# Nanobody edits at a helix and loop of an AsnC family protein

The nanobody covers a helix of its target, an AsnC family protein from *Pelagimonas varians*, along with the loop and strand that follow it. This surface mixes acidic side chains with nonpolar patches. Every structure and outcome described here is computed, and none rests on a binding measurement.

Target sequence: MTCLFVQIQCRPGTTYKVADEIALREFHSELYSTSGQYELLMKLYVPEDEDVGKYINAKLMDIDGIERTFTTLTFKAF

Starting nanobody: QVQLQESGGGLVQPGGSLRLSCAASGFTFRYVNMRWYRQAPGEEREFVAFISFFGYYINYADSVKGRFTISRDNGKNTLYLQMNSLKPEDTAVYFCVASFGLGRESWGQGTQVTVSS

Folding the sequences together gives this model.
């Protein structure tokens, strides 16, 4: 499993509903609201044999309100 | 440490109402899906209700739809179950359950609800 962090930018007024849609799908490890350019920060684990971009897109498919995402790969926790 | 403390159970006549509360501590309540389960004597634990982080998604077992209402107050770290039109078959221990993703759950100790004439 590869640990990833995904920042999610939401249309104004949609952040809580986007968060709840992700909550309903239960694929994430952690989800937070954040300040700055992005509204949500999500931690999740992806199988090592998966294409990361394809996996993320599939998990977030059809969630209304997501404008963009930014994915940070991790290699080792210190 | 995760703590879930249920309250509000008791003895009630058929047709009556109870409101259960679950006080939560030791985790960030607003980022956790919450559920109610119940267990009658000699039976397996049964799903009752689900509420997402901010309450946009709520689901009920068919046996309680229209009679029970789940809600949460994220400012008070408290989950609620309003139970109306209670029936003898609603008699059970009711458990507050916090879901942390990846199949991880924490369970409260439960509160007894008894519906009898």
């Amino acid at each position: 499993m590869t640990c990833l962090f995904v920042q999610i930018q939401c249309r104004p007024g949609t952040t809580y509903k986007v968060a709840d849609e992700i909550a309903l799908r239960e694929f994430h490890s952690e989800l937070y609201s954040t300040s700055g350019q992005y509204e949500l920060l999500m931690k999740l684990y992806v199988p090592e044999d998966e294409d990361v971009g394809k996996y993320i897109n599939a998990k977030l498919m059809d969630i209304d309100g997501i404008e963009r995402t930014f994915t940070t790969l991790t290699f080792k926790a210190f | 440490q995760v703590q879930l403390q249920e309250s509000g159970g008791g003895l009630v006549q058929p047709g009556g109402s109870l409101r259960l509360s679950c006080a939560a501590s030791g985790f960030t309540f607003r980022y956790v899906n919450m559920r109610w389960y119940r267990q009658a004597p000699g039976e397996e634990r049964e799903f009752v209700a689900f509420i997402s982080f901010f309450g946009y998604y709520i689901n009920y077992a068919d046996s309680v739809k229209g009679r029970f209402t789940i809600s949460r107050d994220n400012g008070k770290n408290t989950l609620y179950l309003q139970m109306n039109s209670l029936k003898p078959e609603d008699t059970a221990v009711y458990f507050c359950v916090a879901s942390f993703g990846l199949g991880r759950e924490s369970w409260g100790q439960g509160t007894q609800v008894t519906v009898s004439s």

In the starting design, the binder's CDR2 loop surrounds target Asp20, hydrogen bonding to it through Ser52 and the backbone of residues 53 to 56. Binder Asn33 and Arg35 in CDR1 engage target Glu26, while Leu102 in CDR3 rests against target Ser29 and Tyr45. All edits are to the binder, and target residues are marked as such.

## Tyr31→Asn and Phe53→Leu

Combining Tyr31→Asn in CDR1 with Phe53→Leu in CDR2 leaves predicted affinity about the same. Tyr31 lies against target Tyr32 and hydrogen bonds to target Ser33, whereas Asn31 only grazes target Leu31. Leu53 keeps the backbone bond to target Asp20 and the contact with target Ala23, but no longer reaches target Leu31. The lost contacts appear dispensable, although the edits could offset each other. The starting design is retained.

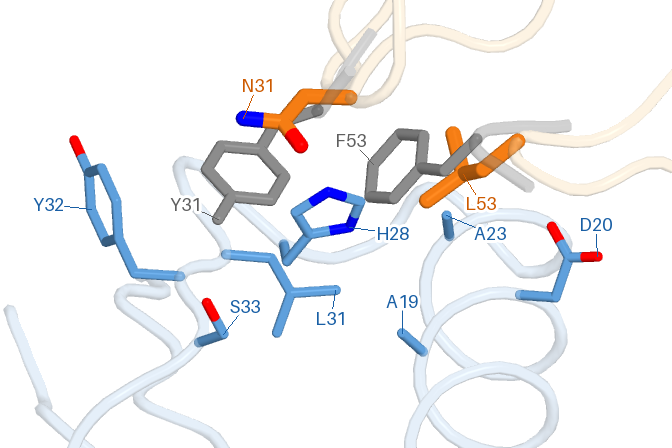
Tyr31→Asn and Phe53→Leu near target Ala23, Leu31 and Tyr32, with old side chains in gray, new ones in orange and target residues in blue. Throughout, dashed lines are the polar contacts of just the one model drawn; the discussion ignores those that don't recur across predictions.

## Ser52→Arg

Predicted affinity falls with Ser52→Arg. The small serine sits against target Asp20 and hydrogen bonds to it, while the mutant has no reliably modelled position on the target. Arginine could in principle pair with aspartate, but is probably too large for this spot.

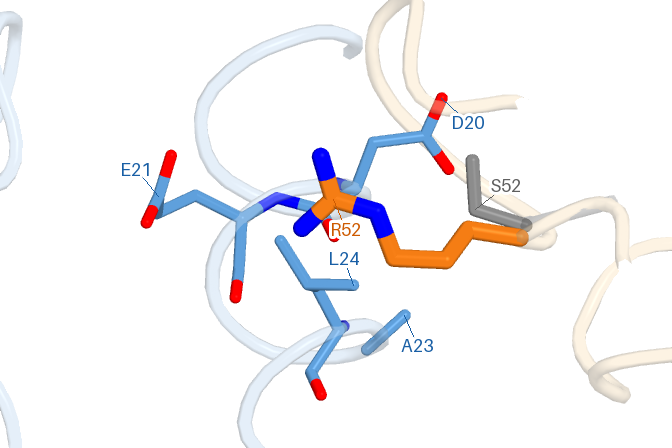
Ser52→Arg, laid onto the earlier design's pose, beside target Asp20 and Leu24.

## Tyr31→Met

With Tyr31→Met, predicted affinity holds roughly steady. Methionine gives up the contacts with target Tyr32 and Ser33 and leans on target Leu31, while binder Phe53 gains contact with target Ala19. The exchange appears even, and the edit is not kept.

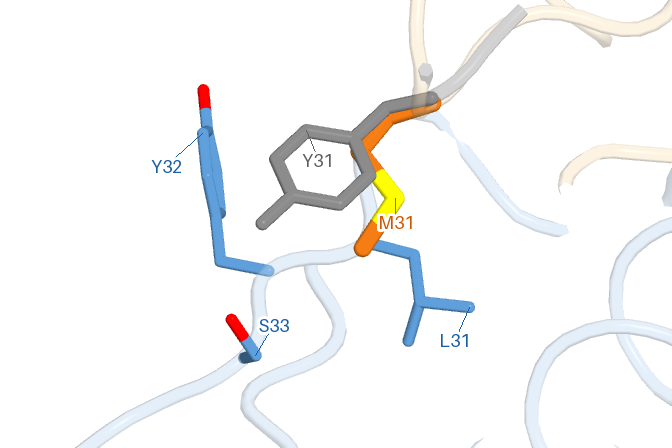
Tyr31→Met beside target Leu31, Tyr32 and Ser33.

## Tyr57→Arg

Tyr57→Arg in CDR2 decreases predicted affinity. The tyrosine lies across target Asp20, Glu21 and Leu24 and hydrogen bonds to that glutamate. The mutant cannot be placed with confidence, suggesting that a complementary charge does not make up for the ring's broad contact.

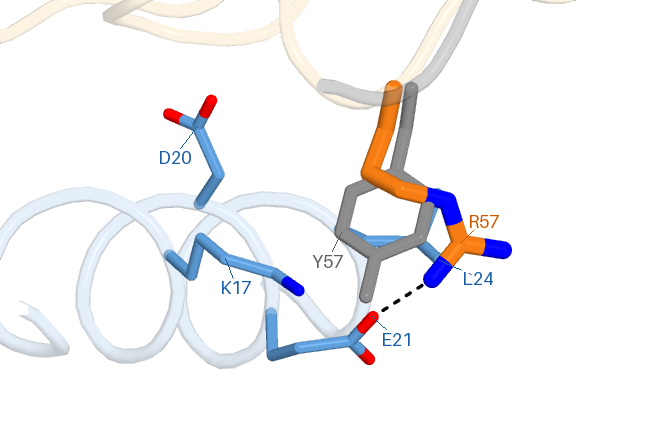
Tyr57→Arg near target Asp20, Glu21 and Leu24.

## Phe100→Tyr

Phe100→Tyr in CDR3 makes little difference to predicted affinity. Phenylalanine only brushes target Ser29, and tyrosine is similarly marginal against target His28 and Ser29. The added hydroxyl finds no steady partner on the target, and Phe100 stays.

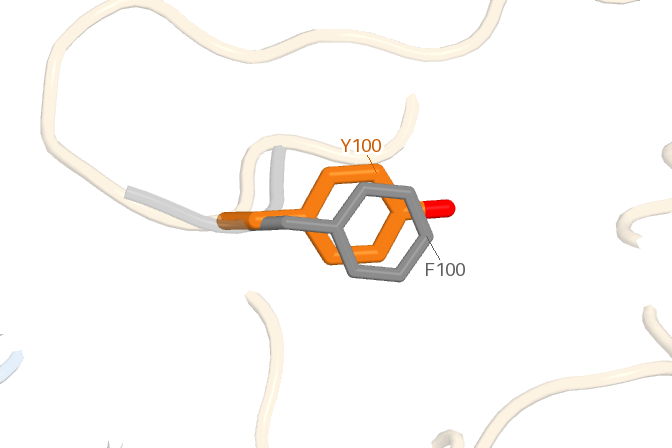
Phe100→Tyr, with no target residue close enough to be drawn.

## Gly55→Leu

For the Gly55→Leu mutant, predicted affinity falls. The glycine backbone hydrogen bonds to target Asp20, and no dependable binding geometry emerges with leucine. Glycine permits backbone angles that other residues disfavor, which this part of CDR2 may need.

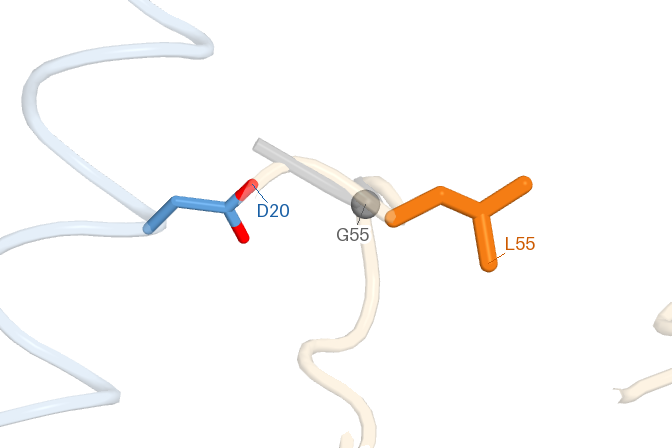
Gly55→Leu beside target Asp20.

## Tyr31→Ile

Predicted affinity is essentially unchanged by Tyr31→Ile, and the edit is not carried forward. Isoleucine preserves the contact with target Tyr32 but loses the hydrogen bond to target Ser33. As with asparagine and methionine, the result suggests that this bond contributes little.

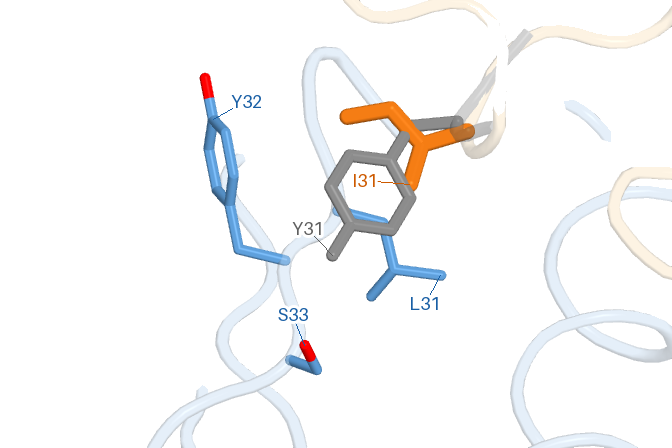
Tyr31→Ile near target Leu31, Tyr32 and Ser33.

## Tyr57→Ile

Tyr57→Ile brings a decrease in predicted affinity. Isoleucine lacks both the flat ring that covers the target helix and the hydroxyl that bonds to target Glu21, and the mutant's placement is uncertain. Neither nonpolar bulk nor arginine's charge seems to replace tyrosine here.

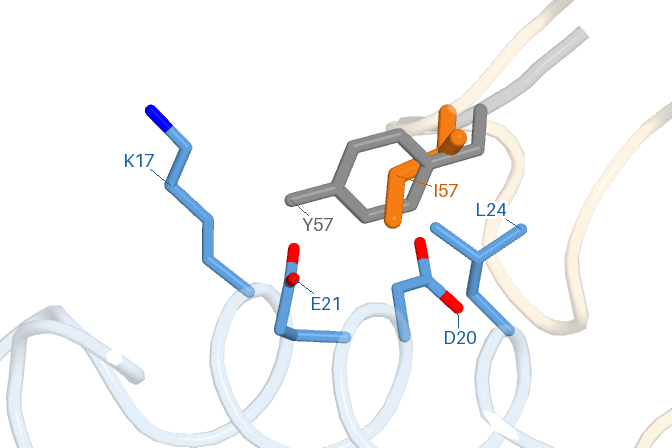
Tyr57→Ile near target Asp20, Glu21 and Leu24.

## Ser52→Leu and Tyr56→Leu

When Ser52→Leu and Tyr56→Leu are made together, predicted affinity falls. The edits remove the hydroxyl that bonds to target Asp20 and the ring that covers target Tyr16, Lys17 and Asp20. The resulting complex is too uncertain to interpret, and either edit could be responsible.

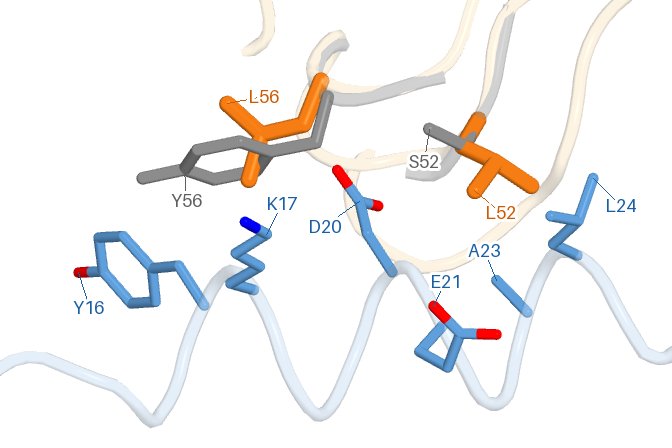
Ser52→Leu and Tyr56→Leu, laid onto the earlier design's pose, near target Tyr16, Lys17 and Asp20.

## Phe53→Thr

Predicted affinity decreases with Phe53→Thr. Phenylalanine contacts target Ala23 and Leu31 while its backbone bonds to target Asp20, but the mutant settles into no clear position. Threonine is probably too short and polar to cover this nonpolar patch.

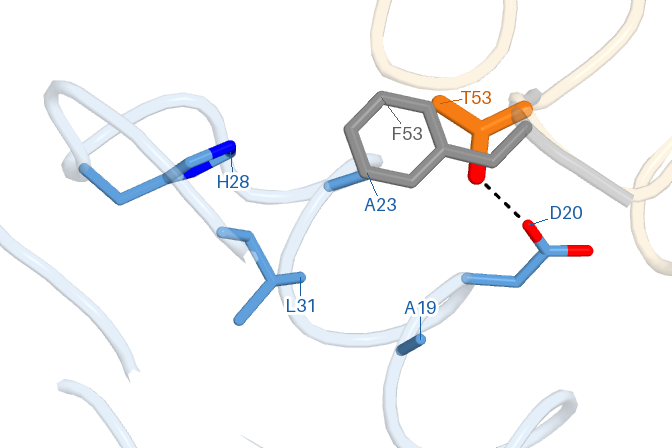
Phe53→Thr near target Asp20, Ala23 and Leu31.

## Val32→Ala and Phe53→Leu

Pairing Val32→Ala in CDR1 with Phe53→Leu increases predicted affinity. Neither valine nor alanine at position 32 makes steady contact with the target, and Leu53 retains the interactions with target Asp20 and Ala23. Elsewhere, Leu102 gains contact with target His28, Tyr31 loses its bond to target Ser33, and Asn33 no longer packs against target Ala23.

These contacts do not clearly explain the gain. Leu53 brings no net change when paired with Asn31, so Ala32 may help indirectly, but neither edit is tested alone. This mutant becomes the best design so far.

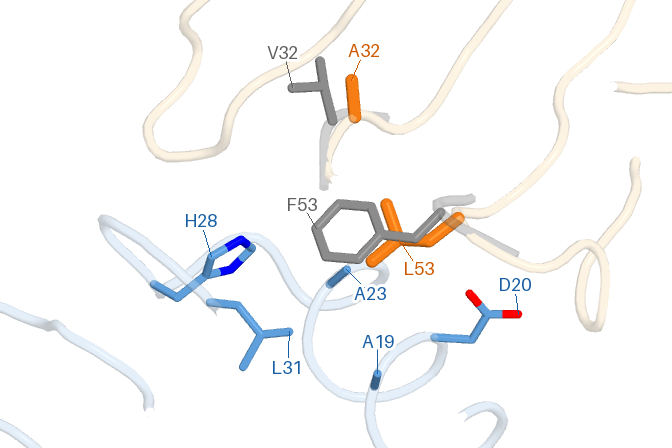
Val32→Ala and Phe53→Leu, with target Asp20, Ala23, His28 and Leu31.

## Ser52→Thr

With Ser52→Thr, predicted affinity rises. Threonine keeps serine's hydrogen bond and packing with target Asp20 and also reaches target Leu24. Its extra methyl group plausibly fills a small gap while preserving the hydroxyl that arginine and leucine lack. The edit joins Ala32 and Leu53 in the best design so far.

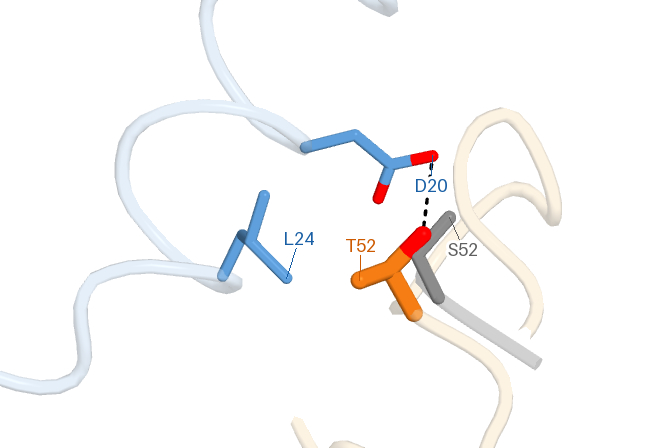
Ser52→Thr beside target Asp20 and Leu24.

## Asn33→Tyr and Tyr57→Asn

The mutant carrying Asn33→Tyr and Tyr57→Asn shows a large fall in predicted affinity. Asn33 hydrogen bonds to target Glu26 and the backbone of target Ala23, whereas Tyr33 merely rests against the glutamate. Binder Arg35 also loses its salt bridge to that residue. Asn57 still touches target Leu24 but gives up target Asp20 and Glu21. A new backbone bond between Leu102 and target Glu26 evidently does not compensate, and the share of each edit is unknown.

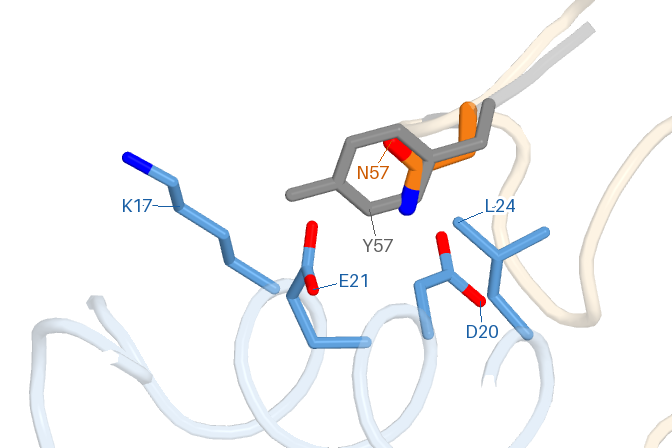
Tyr57→Asn near target Asp20, Glu21 and Leu24.

## Leu53→Val

Leu53→Val decreases predicted affinity sharply. The backbone bond to target Asp20 survives, but the contact with target Ala23 disappears. Valine is nonpolar yet, like threonine, short and branched near the backbone, which suggests that reach matters at this position.

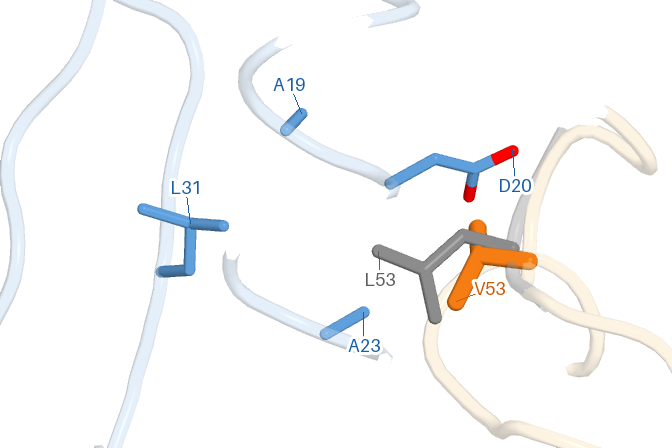
Leu53→Val near target Asp20 and Ala23.

## Tyr31→His and Leu53→Ser

With both Tyr31→His and Leu53→Ser, predicted affinity falls steeply. The replaced side chains contact target Tyr32 and Ala23, respectively, and the mutant yields no trustworthy arrangement. The earlier tolerance at position 31 points toward Ser53, although this pair cannot establish that.

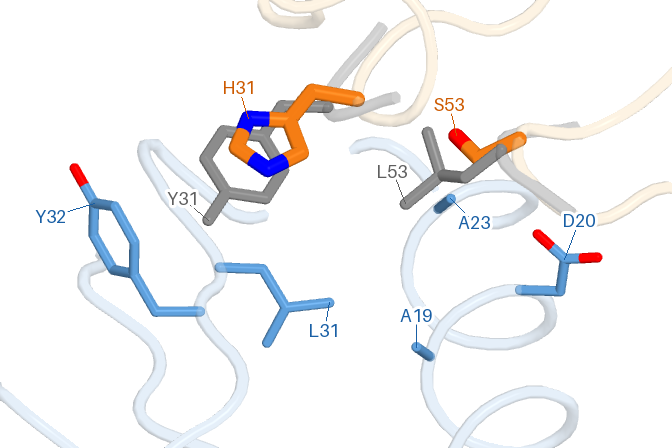
Tyr31→His and Leu53→Ser near target Ala23, Leu31 and Tyr32.

## Leu53→Ser

Leu53→Ser alone causes a large decrease in predicted affinity, again without a well-defined complex. The serine edit is therefore sufficient without His31. Together with threonine and valine, it supports a need for a longer nonpolar side chain over target Ala23.

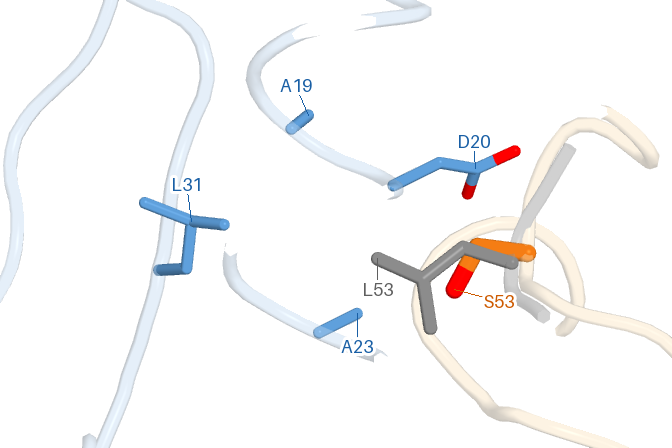
Leu53→Ser near target Ala19, Asp20, Ala23 and Leu31.

## Thr52→Ser and Ser99→Gly

Combining the reversion Thr52→Ser with Ser99→Gly in CDR3 greatly decreases predicted affinity. Ser52 keeps its bond to target Asp20 but loses target Leu24, and Gly99 gives up serine's faint contact with target Glu26. Binder Asn33 also loses its bond to that glutamate, and Phe54 its contact with target Ala19. Undoing the favorable threonine probably explains part of the loss, and glycine may add to it by loosening CDR3.

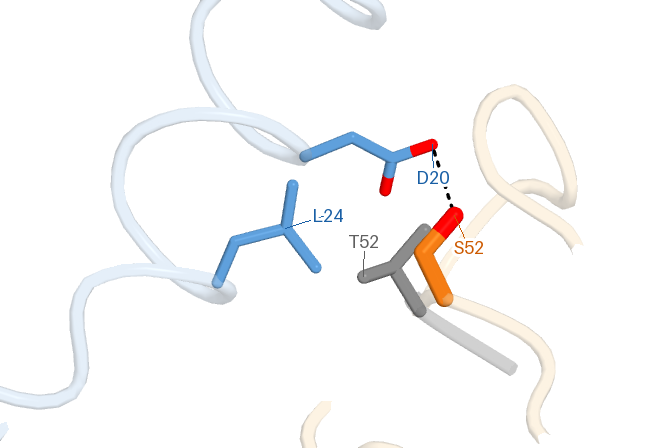
Thr52→Ser beside target Asp20 and Leu24.

## Ser99→Lys

Ser99→Lys increases predicted affinity. Where serine hardly reaches target Glu26, the long, positively charged lysine forms a salt bridge, the likely source of the gain. Other CDR3 contacts shift too: Leu102 leaves target Ser29 and Tyr45 and forms a backbone-to-backbone bond with target His28, while Arg104 loses its bond to the backbone of target Ser29. Lys99 is added to the best design so far.

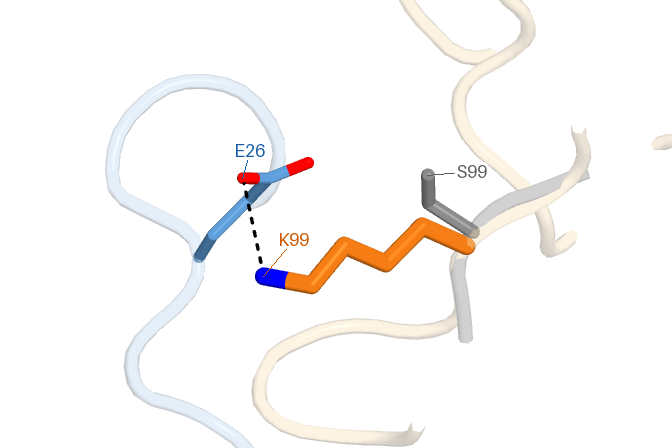
Ser99→Lys beside target Glu26.

## Leu102→Trp

After Leu102→Trp, predicted affinity falls sharply. Tryptophan keeps the backbone bond to target His28 but trades leucine's contact with target Phe27 for target Met1 and Tyr45. Although Arg104 regains its bond to target Ser29, both Asn33 and Lys99 lose their hold on target Glu26. The bulky ring may shift the binder away from that glutamate, at a cost that the new contacts do not repay.

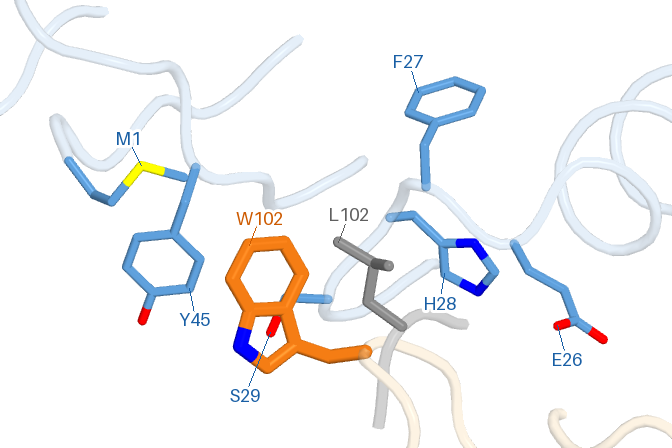
Leu102→Trp among target Met1, Glu26, Phe27, His28 and Tyr45.

## Val32→Ala, Ser52→Thr, Phe53→Leu and Ser99→Lys

The best design overall carries Val32→Ala, Ser52→Thr, Phe53→Leu and Ser99→Lys. Its predicted affinity is far higher than that of the starting design, and its interface is modelled with moderate confidence.

Final nanobody: QVQLQESGGGLVQPGGSLRLSCAASGFTFRYANMRWYRQAPGEEREFVAFITLFGYYINYADSVKGRFTISRDNGKNTLYLQMNSLKPEDTAVYFCVAKFGLGRESWGQGTQVTVSS

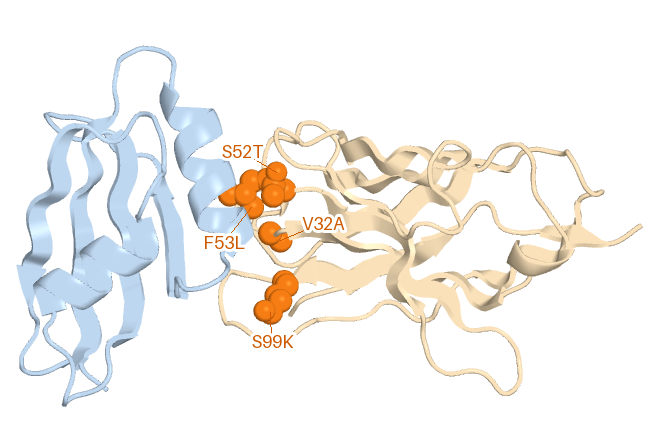
The whole final complex, with the target in pale blue, the binder in pale orange and side chains that differ from the start as orange spheres.

## What this target wants from a binder

The predictions favor a CDR2 that fits closely around target Asp20. Position 52 does best with a small hydroxyl-bearing side chain, especially threonine, which also meets target Leu24. Position 53 needs a nonpolar residue long enough to cover target Ala23, such as leucine or phenylalanine, with the gain for leucine seen alongside Ala32. Gly55 and Tyr57 are preferred over the replacements tried, and the rings of Phe50, Phe54 and Tyr56 cover more of the helix.

Target Glu26 appears to be the other anchor, best served by binder Asn33, Arg35 and Lys99, with leucine at position 102. Position 31 tolerates varied side chains, and position 100 accepts phenylalanine or tyrosine.

The predictions disfavor bulk at positions 52 and 55, short side chains at 53, loss of the tyrosine at 57 and tryptophan at 102. Added positive charge improves predicted affinity at position 99 but not at 52 or 57, so a nearby acidic residue is not enough reason to introduce it.